Designing a minibinder against a UspA domain

This site on a UspA domain-containing protein poses a mixed chemical problem. It combines strand backbone, whose polar groups need hydrogen bonds, with nonpolar side chains that favor burial and charged residues that favor water or an opposite charge. An 89-residue minibinder must accommodate all of them in one pose. Every structure here is computed, and every effect on binding is a model's judgment of the predicted interface, not a measurement.

Target sequence: MDGEGKVVVGVDGSDSSVEALRLAARLAPGLGARVHAVACWHFPEMYAGYIPPDFEAFETSAAKVLAQSVEKAFGPDVPETLTSELVRGPAPATLVEAAAGAAMLVVGRRGHGGFMGLHLGSVSTACVAHAECPVLVVHTKEDHHSNHHFRRGAAAKDAAKG

Starting binder: EKKKKRKKRVFRIKMNLIEELLKAIEKEKKEGKGFEAILKFPNGTYIYFEYDEENGKLNIEIVFGDKEEQEKLSEEFEEAIEKIKEALK

Predicted starting complex, target first:
Amino acid sequence: MDGEGKVVVGVDGSDSSVEALRLAARLAPGLGARVHAVACWHFPEMYAGYIPPDFEAFETSAAKVLAQSVEKAFGPDVPETLTSELVRGPAPATLVEAAAGAAMLVVGRRGHGGFMGLHLGSVSTACVAHAECPVLVVHTKEDHHSNHHFRRGAAAKDAAKG
Amino acid sequence: EKKKKRKKRVFRIKMNLIEELLKAIEKEKKEGKGFEAILKFPNGTYIYFEYDEENGKLNIEIVFGDKEEQEKLSEEFEEAIEKIKEALK
């Protein structure tokens, strides 16, 4: 068995990406793999061609989102083999590239009222269309009960999306 | 022609991946949670999973990326699905 070594998870701080982390952790041991969490960060488009004085704040904010997502997913029970990575770039293309050679790419479902058929967001749509490994898109009903405890739309999340 | 841009790649579906996903669904069932997932392979084949916790029903639907793969793999998938349904009783 060749062993791909990792299950890549796209993390953007959303409840959906936290559930993707949890499911990936359940799947990875049986696959002989570790969880590799990837958070993407990118300049807002208005900065194209110009590096602002606070460029480091975008990366730092993404690092905080990644750390907070892992904490939300696992609390004190973070898998010992879990690795994480910050990657500069637009999330759809960056996640597809990060998943090259992976056993699986796991992303959470993002819906805009269900009009996309399978209730996919733009990131999951691109991953399903272009990834060269299996893609698992996950949704659980607990997202509805968790929303009142989370402040969605935090400034760091807006910066990560560009 | 051996290679084509945009042709569906032949990708071997690893049955252990499907088995591991179904074990994860079994854990969600024991925790009383509903579960919905789509596992999409590069060749266009996908598997839809849904566990409806209110009715205790597990729904599995497989759509193959091409007709040759369907004919070749249907027996393996049917056997795997039966084992899974039995394990989830």

At the start, the binder's first strand pairs with the target: binder E36, I38 and K40 form backbone hydrogen bonds with target H139, V137 and V135. Its first helix lays L17, E20 and L21 on a patch that includes target L27, G30 and L31. Each round changes the best binder so far, called the template, and is compared with it.

Round 1 makes E20R/L39F, and computed binding drops sharply. In the template, binder E20 rests on target G30 and L31, and binder L39 on target L136. The variant cannot be placed reliably, so its contacts are unknown. The charge reversal, the bulkier ring or both could be responsible.

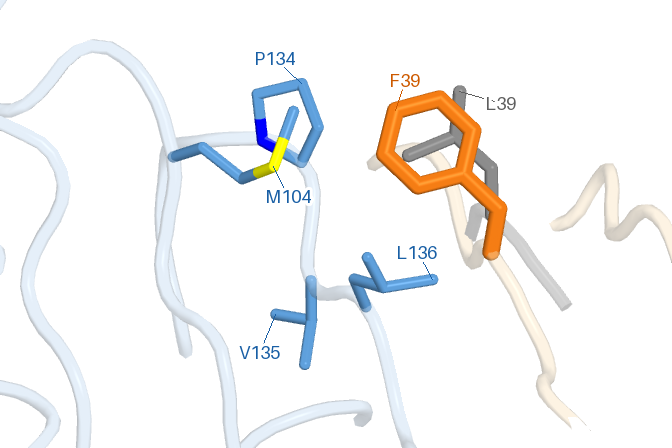
Binder change L39F is shown near target M104, P134, V135 and L136, with the old side chain gray, the new one orange and target residues blue. Here and below, any dashes link polar atoms that lie close in one sampled model; the discussion ignores those that don't recur across predictions.

In round 2, L21Q/E31D/K40N is predicted to bind worse. Binder L21 normally meets target L27 and L136, binder K40 lies against target V128, and binder E31 has no lasting contact. No dependable pose emerges, but polar amides plausibly make poor partners for those nonpolar target residues.

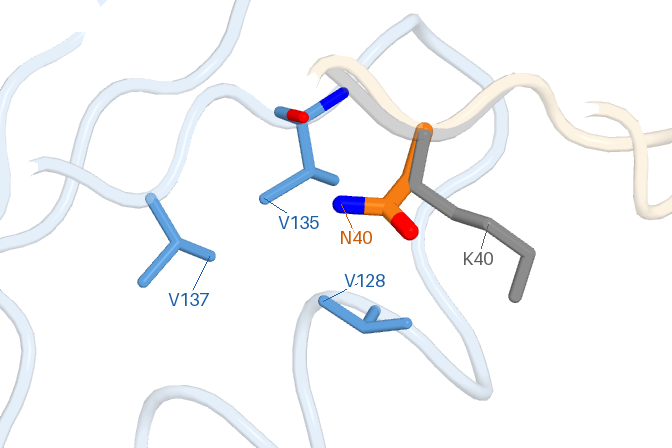
Binder K40N is laid onto the template's pose beside target V128, V135 and V137.

Round 3 brings L17V/Y48R, which is predicted to be beneficial and becomes the template. Binder L17 touches target L31, M104 and P134, whereas the shorter valine meets target L27 in a shifted pose. Binder R9, F11 and F35 gain contacts with target G101, C133 and V138, respectively. Position 48, on the binder's second strand, has no steady contact before or after. Valine may let the helix settle differently, though neither change is tested alone.

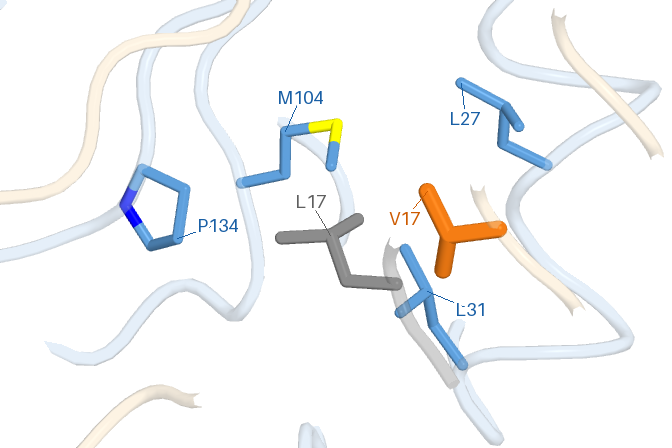
Binder L17V appears with target L27, L31, M104 and P134.

With R9K/P42M in round 4, computed binding goes down. Binder R9 hydrogen-bonds to the backbone of target G101, and lysine does not. In the loop after the binder's first strand, methionine keeps proline's contacts with target E132 and C133 but loses P134. Binder F11 also leaves target C133 and P134, suggesting that this whole corner loosens.

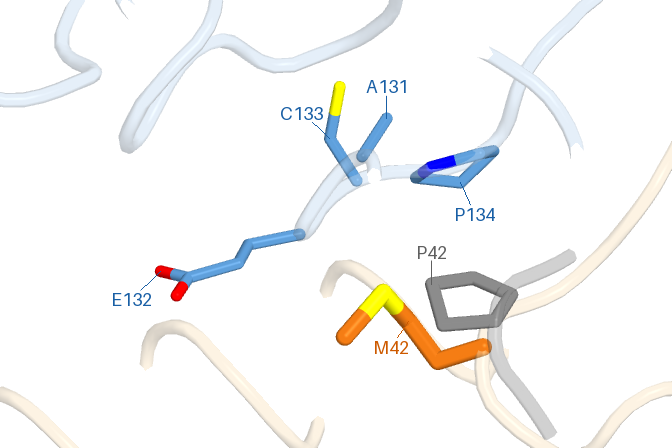
Binder P42M is shown beside target A131, E132, C133 and P134.

Round 5 tests F11W/E20D, a pair predicted to be harmful. On the binder's helix, F11 touches target A103, C133 and P134, while tryptophan keeps only P134, perhaps because its larger ring fits less well. Binder D20 touches target L27 just as E20 does in this template, so the contacts reveal no particular cost there.

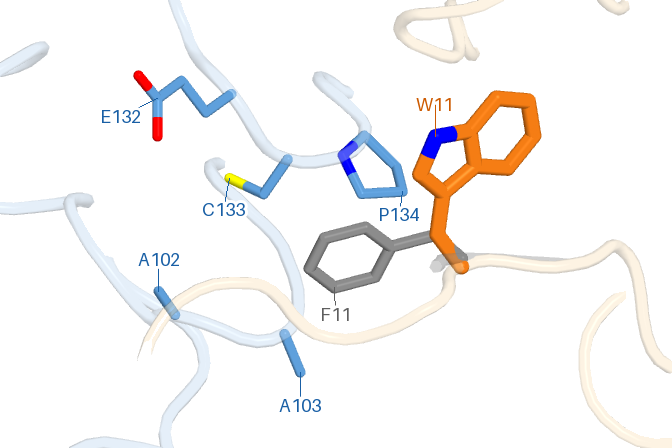
Binder F11W is drawn with target A102, A103, E132, C133 and P134.

The round 6 variant, F11E/L39Y, is less likely to bind, by the model. Glutamate at binder position 11 likewise retains only target P134. Binder L39 now spans target M104 and L136, but tyrosine reaches only M104. Lost nonpolar packing at either position is a reasonable explanation.

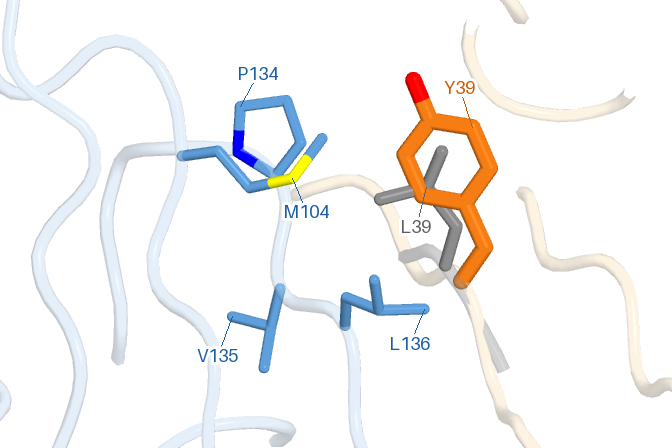
Binder L39Y appears beside target M104, P134, V135 and L136.

Round 7 introduces I38L/P42F and is predicted to be deleterious. Binder L38 keeps the backbone bond to target V137 and adds contacts with target M116 and L118. Binder F42, however, only grazes target E132, giving up proline's seat on E132, C133 and P134. As in round 4, binder F11 loses contacts too, so the compact, rigid proline may help organize this region.

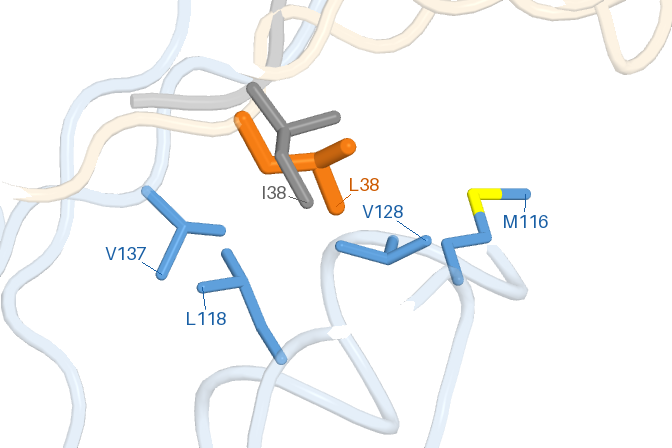
Binder I38L is shown with target M116, L118, V128 and V137.

In round 8, L39F/E54Q is predicted to bind far worse. Binder E54 is a loop residue without a steady target partner, whereas binder L39 sits on target M104 and L136. The model finds no convincing placement for the variant. Every aromatic replacement at 39 has accompanied a loss, which suggests a space better shaped for leucine.

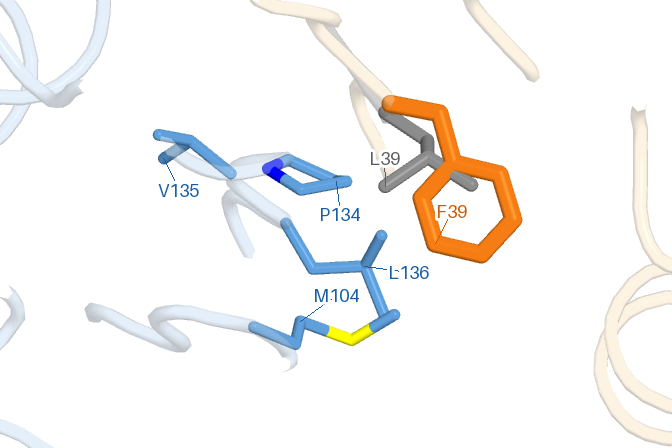
Binder L39F is drawn near target M104, P134, V135 and L136.

Round 9 makes R12Q/V17N, and computed binding falls steeply. Binder R12 has no lasting target contact, while binder V17 leans on target L27. The new pose is too uncertain to read. Asparagine is close to valine in size, but burying its amide against a leucine would probably be costly.

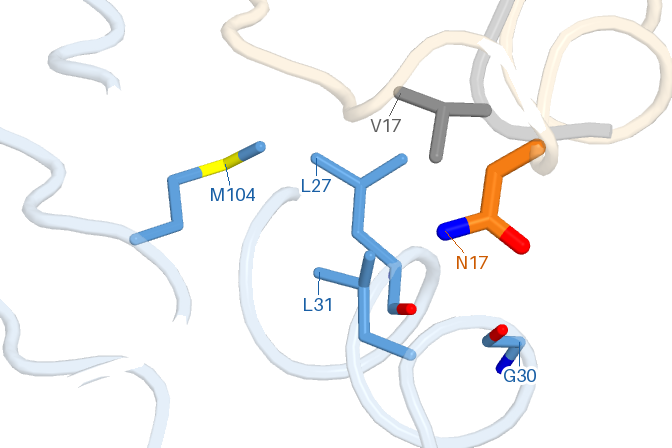
Binder V17N is laid onto the template's pose near target L27, G30, L31 and M104.

Round 10 combines A37R/I38L/K40V, which is predicted to be helpful and is carried forward. All three lie on the binder's pairing strand. Where A37 merely brushes target L136 and V137, arginine lies against target V138 and hydrogen-bonds to the backbone of target H139. Binder L38 adds packing against target V137 to its backbone bond, and binder V40 preserves lysine's contacts with target V128 and V135.

Arginine offers reach, and valine suits both a strand and a nonpolar neighbor, so either may contribute. I38L also appears in the rejected round 7 variant, a reminder that a group's outcome cannot be assigned to each member.

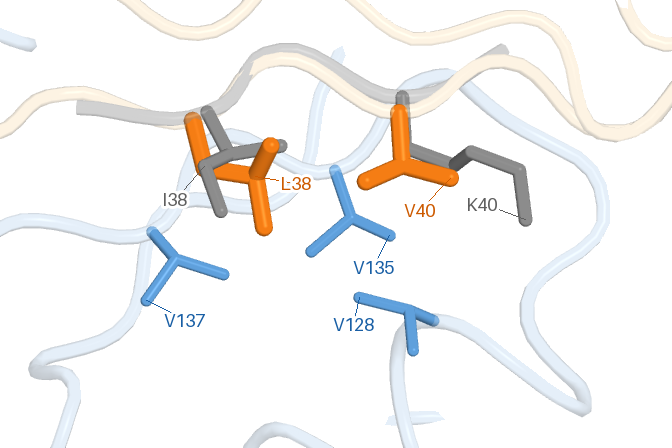
Binder K40V and I38L are shown with target V128, V135 and V137.

For round 11, N16F/R37F/E53R is predicted to bind worse. Binder F16 touches target L27, G30 and L31 but lacks asparagine's hydrogen bond to the G30 backbone. Binder F37 touches target L23 and V138 but lacks arginine's bond to target H139. Binder position 53 makes no steady contact either way. The added nonpolar contact apparently fails to repay the lost hydrogen bonds.

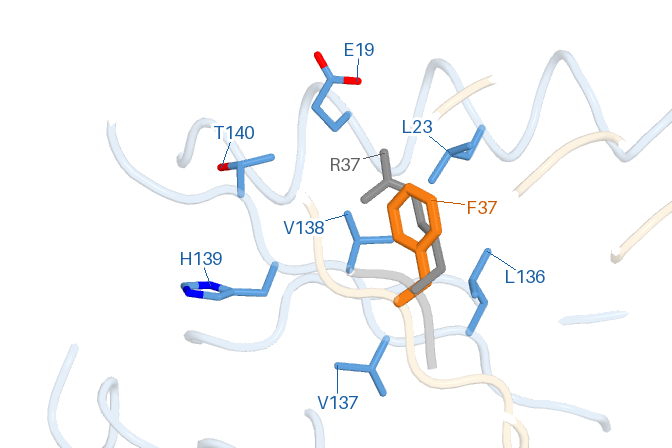
Binder R37F appears among target E19, L23, V138 and H139.

Round 12 tries R12K/K14M, and computed binding goes up, making this the template. Neither of these positions on the binder's helix holds a steady target contact before or after, so the contacts do not explain the gain.

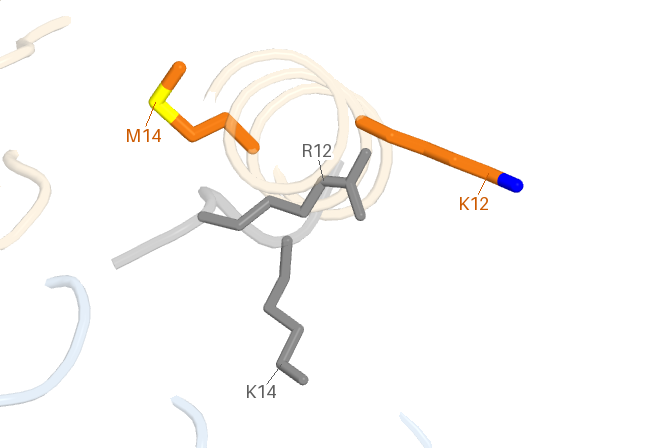
Binder K14M and R12K are shown, with no target residue close enough to draw.

In round 13, F11L/E20D is predicted to be strongly deleterious. Binder F11 has no steady contact in this template, and neither does its replacement. Binder E20 rests on target G30 and L31, whereas aspartate meets target L23, R26 and L27 and forms a salt bridge with R26. The pose shifts, and binder L21 loses target L23, L27 and L136. That lost packing probably outweighs the new charge pair.

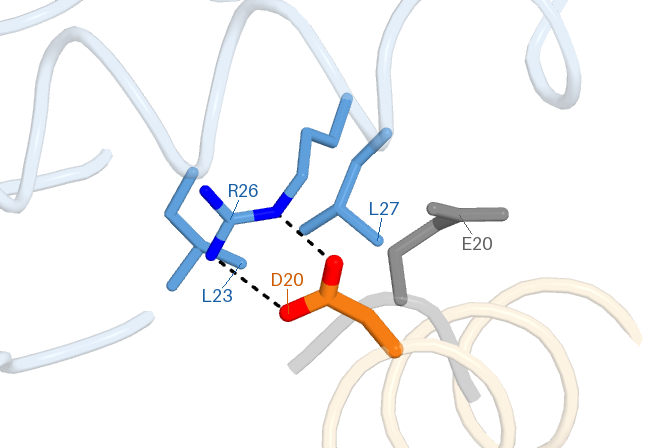
Binder E20D is shown near target L23, R26 and L27, with the old binder laid onto the new pose.

Round 14 pairs N16L/E20D, and the model finds binding less likely. Binder N16 now lacks a steady partner, while leucine reaches target G30 and L31. Binder D20 again leaves those residues for target L23 and R26, and binder L21 loses the same packing as the pose moves. Binder R37 also comes close to target R26, where the like charges may repel.

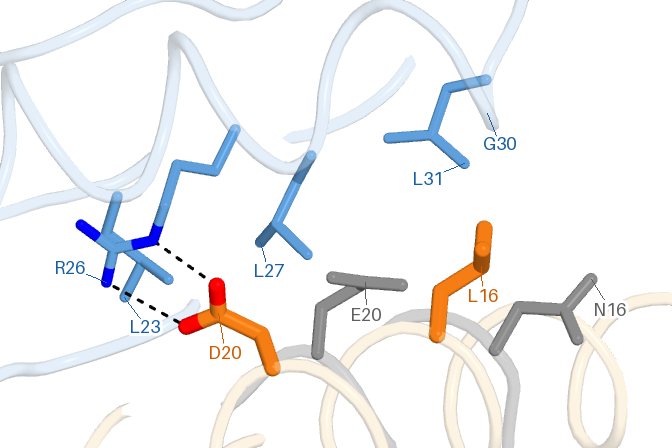
Binder E20D and N16L appear with target L23, R26, L27, G30 and L31, the old binder laid onto the new pose.

Round 15 makes E20D/E28R, which is predicted to be very harmful. Binder D20 trades target G30 and L31 for L23 and a salt bridge to R26. Binder E28 only skims target L23 and R26, while arginine forms a salt bridge with target E19. Yet the pose shifts, binder L21 loses its packing, and binder R37 approaches target R26. The recurring shift points to E20D, although that change is never made alone.

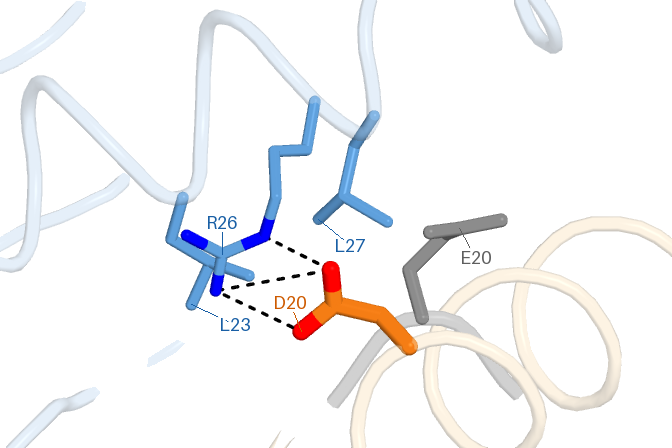
Binder E20D is drawn beside target L23, R26 and L27, with the old binder laid onto the new pose.

The best design is the template from round 12, carrying R12K/K14M/L17V/A37R/I38L/K40V/Y48R. It is predicted to bind far better than the start, and the model is confident in its interface.

Final binder: EKKKKRKKRVFKIMMNVIEELLKAIEKEKKEGKGFERLLVFPNGTYIRFEYDEENGKLNIEIVFGDKEEQEKLSEEFEEAIEKIKEALK

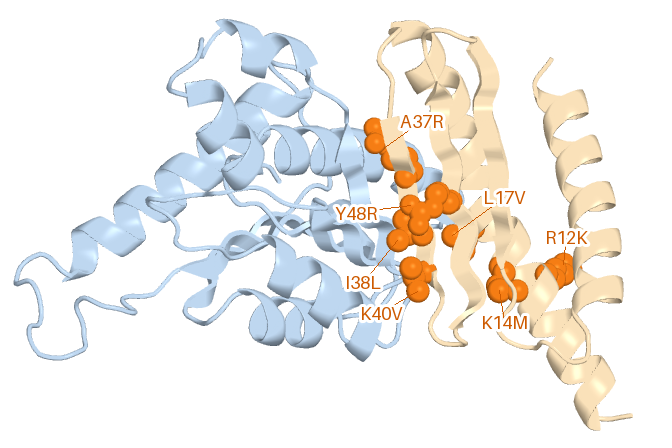
The final complex shows the target in pale blue and the binder in pale orange, with side chains that differ from the start as orange spheres.

The predictions favor a binder that pairs with the target's strand, with backbone bonds from binder G34, E36, L38 and V40 to target K141, H139, V137 and V135. Along that strand, the favored design has an acid at 36 for target R109, a long hydrogen-bond donor at 37, leucine at 39 against target L136, and a small nonpolar residue at 40 against target V128. Binder F41 and P42 cover the region around target P134.

On the binder's helix, the predictions favor a small nonpolar residue at 17, glutamate at 20 beside target G30 and L31, and leucine at 21 against target L23, L27 and L136. Binder A24 fits against target R26 and L27, and binder E31 supplies the salt bridge to R26. Because the changes come in groups, these preferences remain inferences. They argue against aromatic rings at binder positions 37 and 39, polar amides at 17 and 21, replacing E20 or P42, and gaining salt bridges at the expense of the helix's nonpolar packing.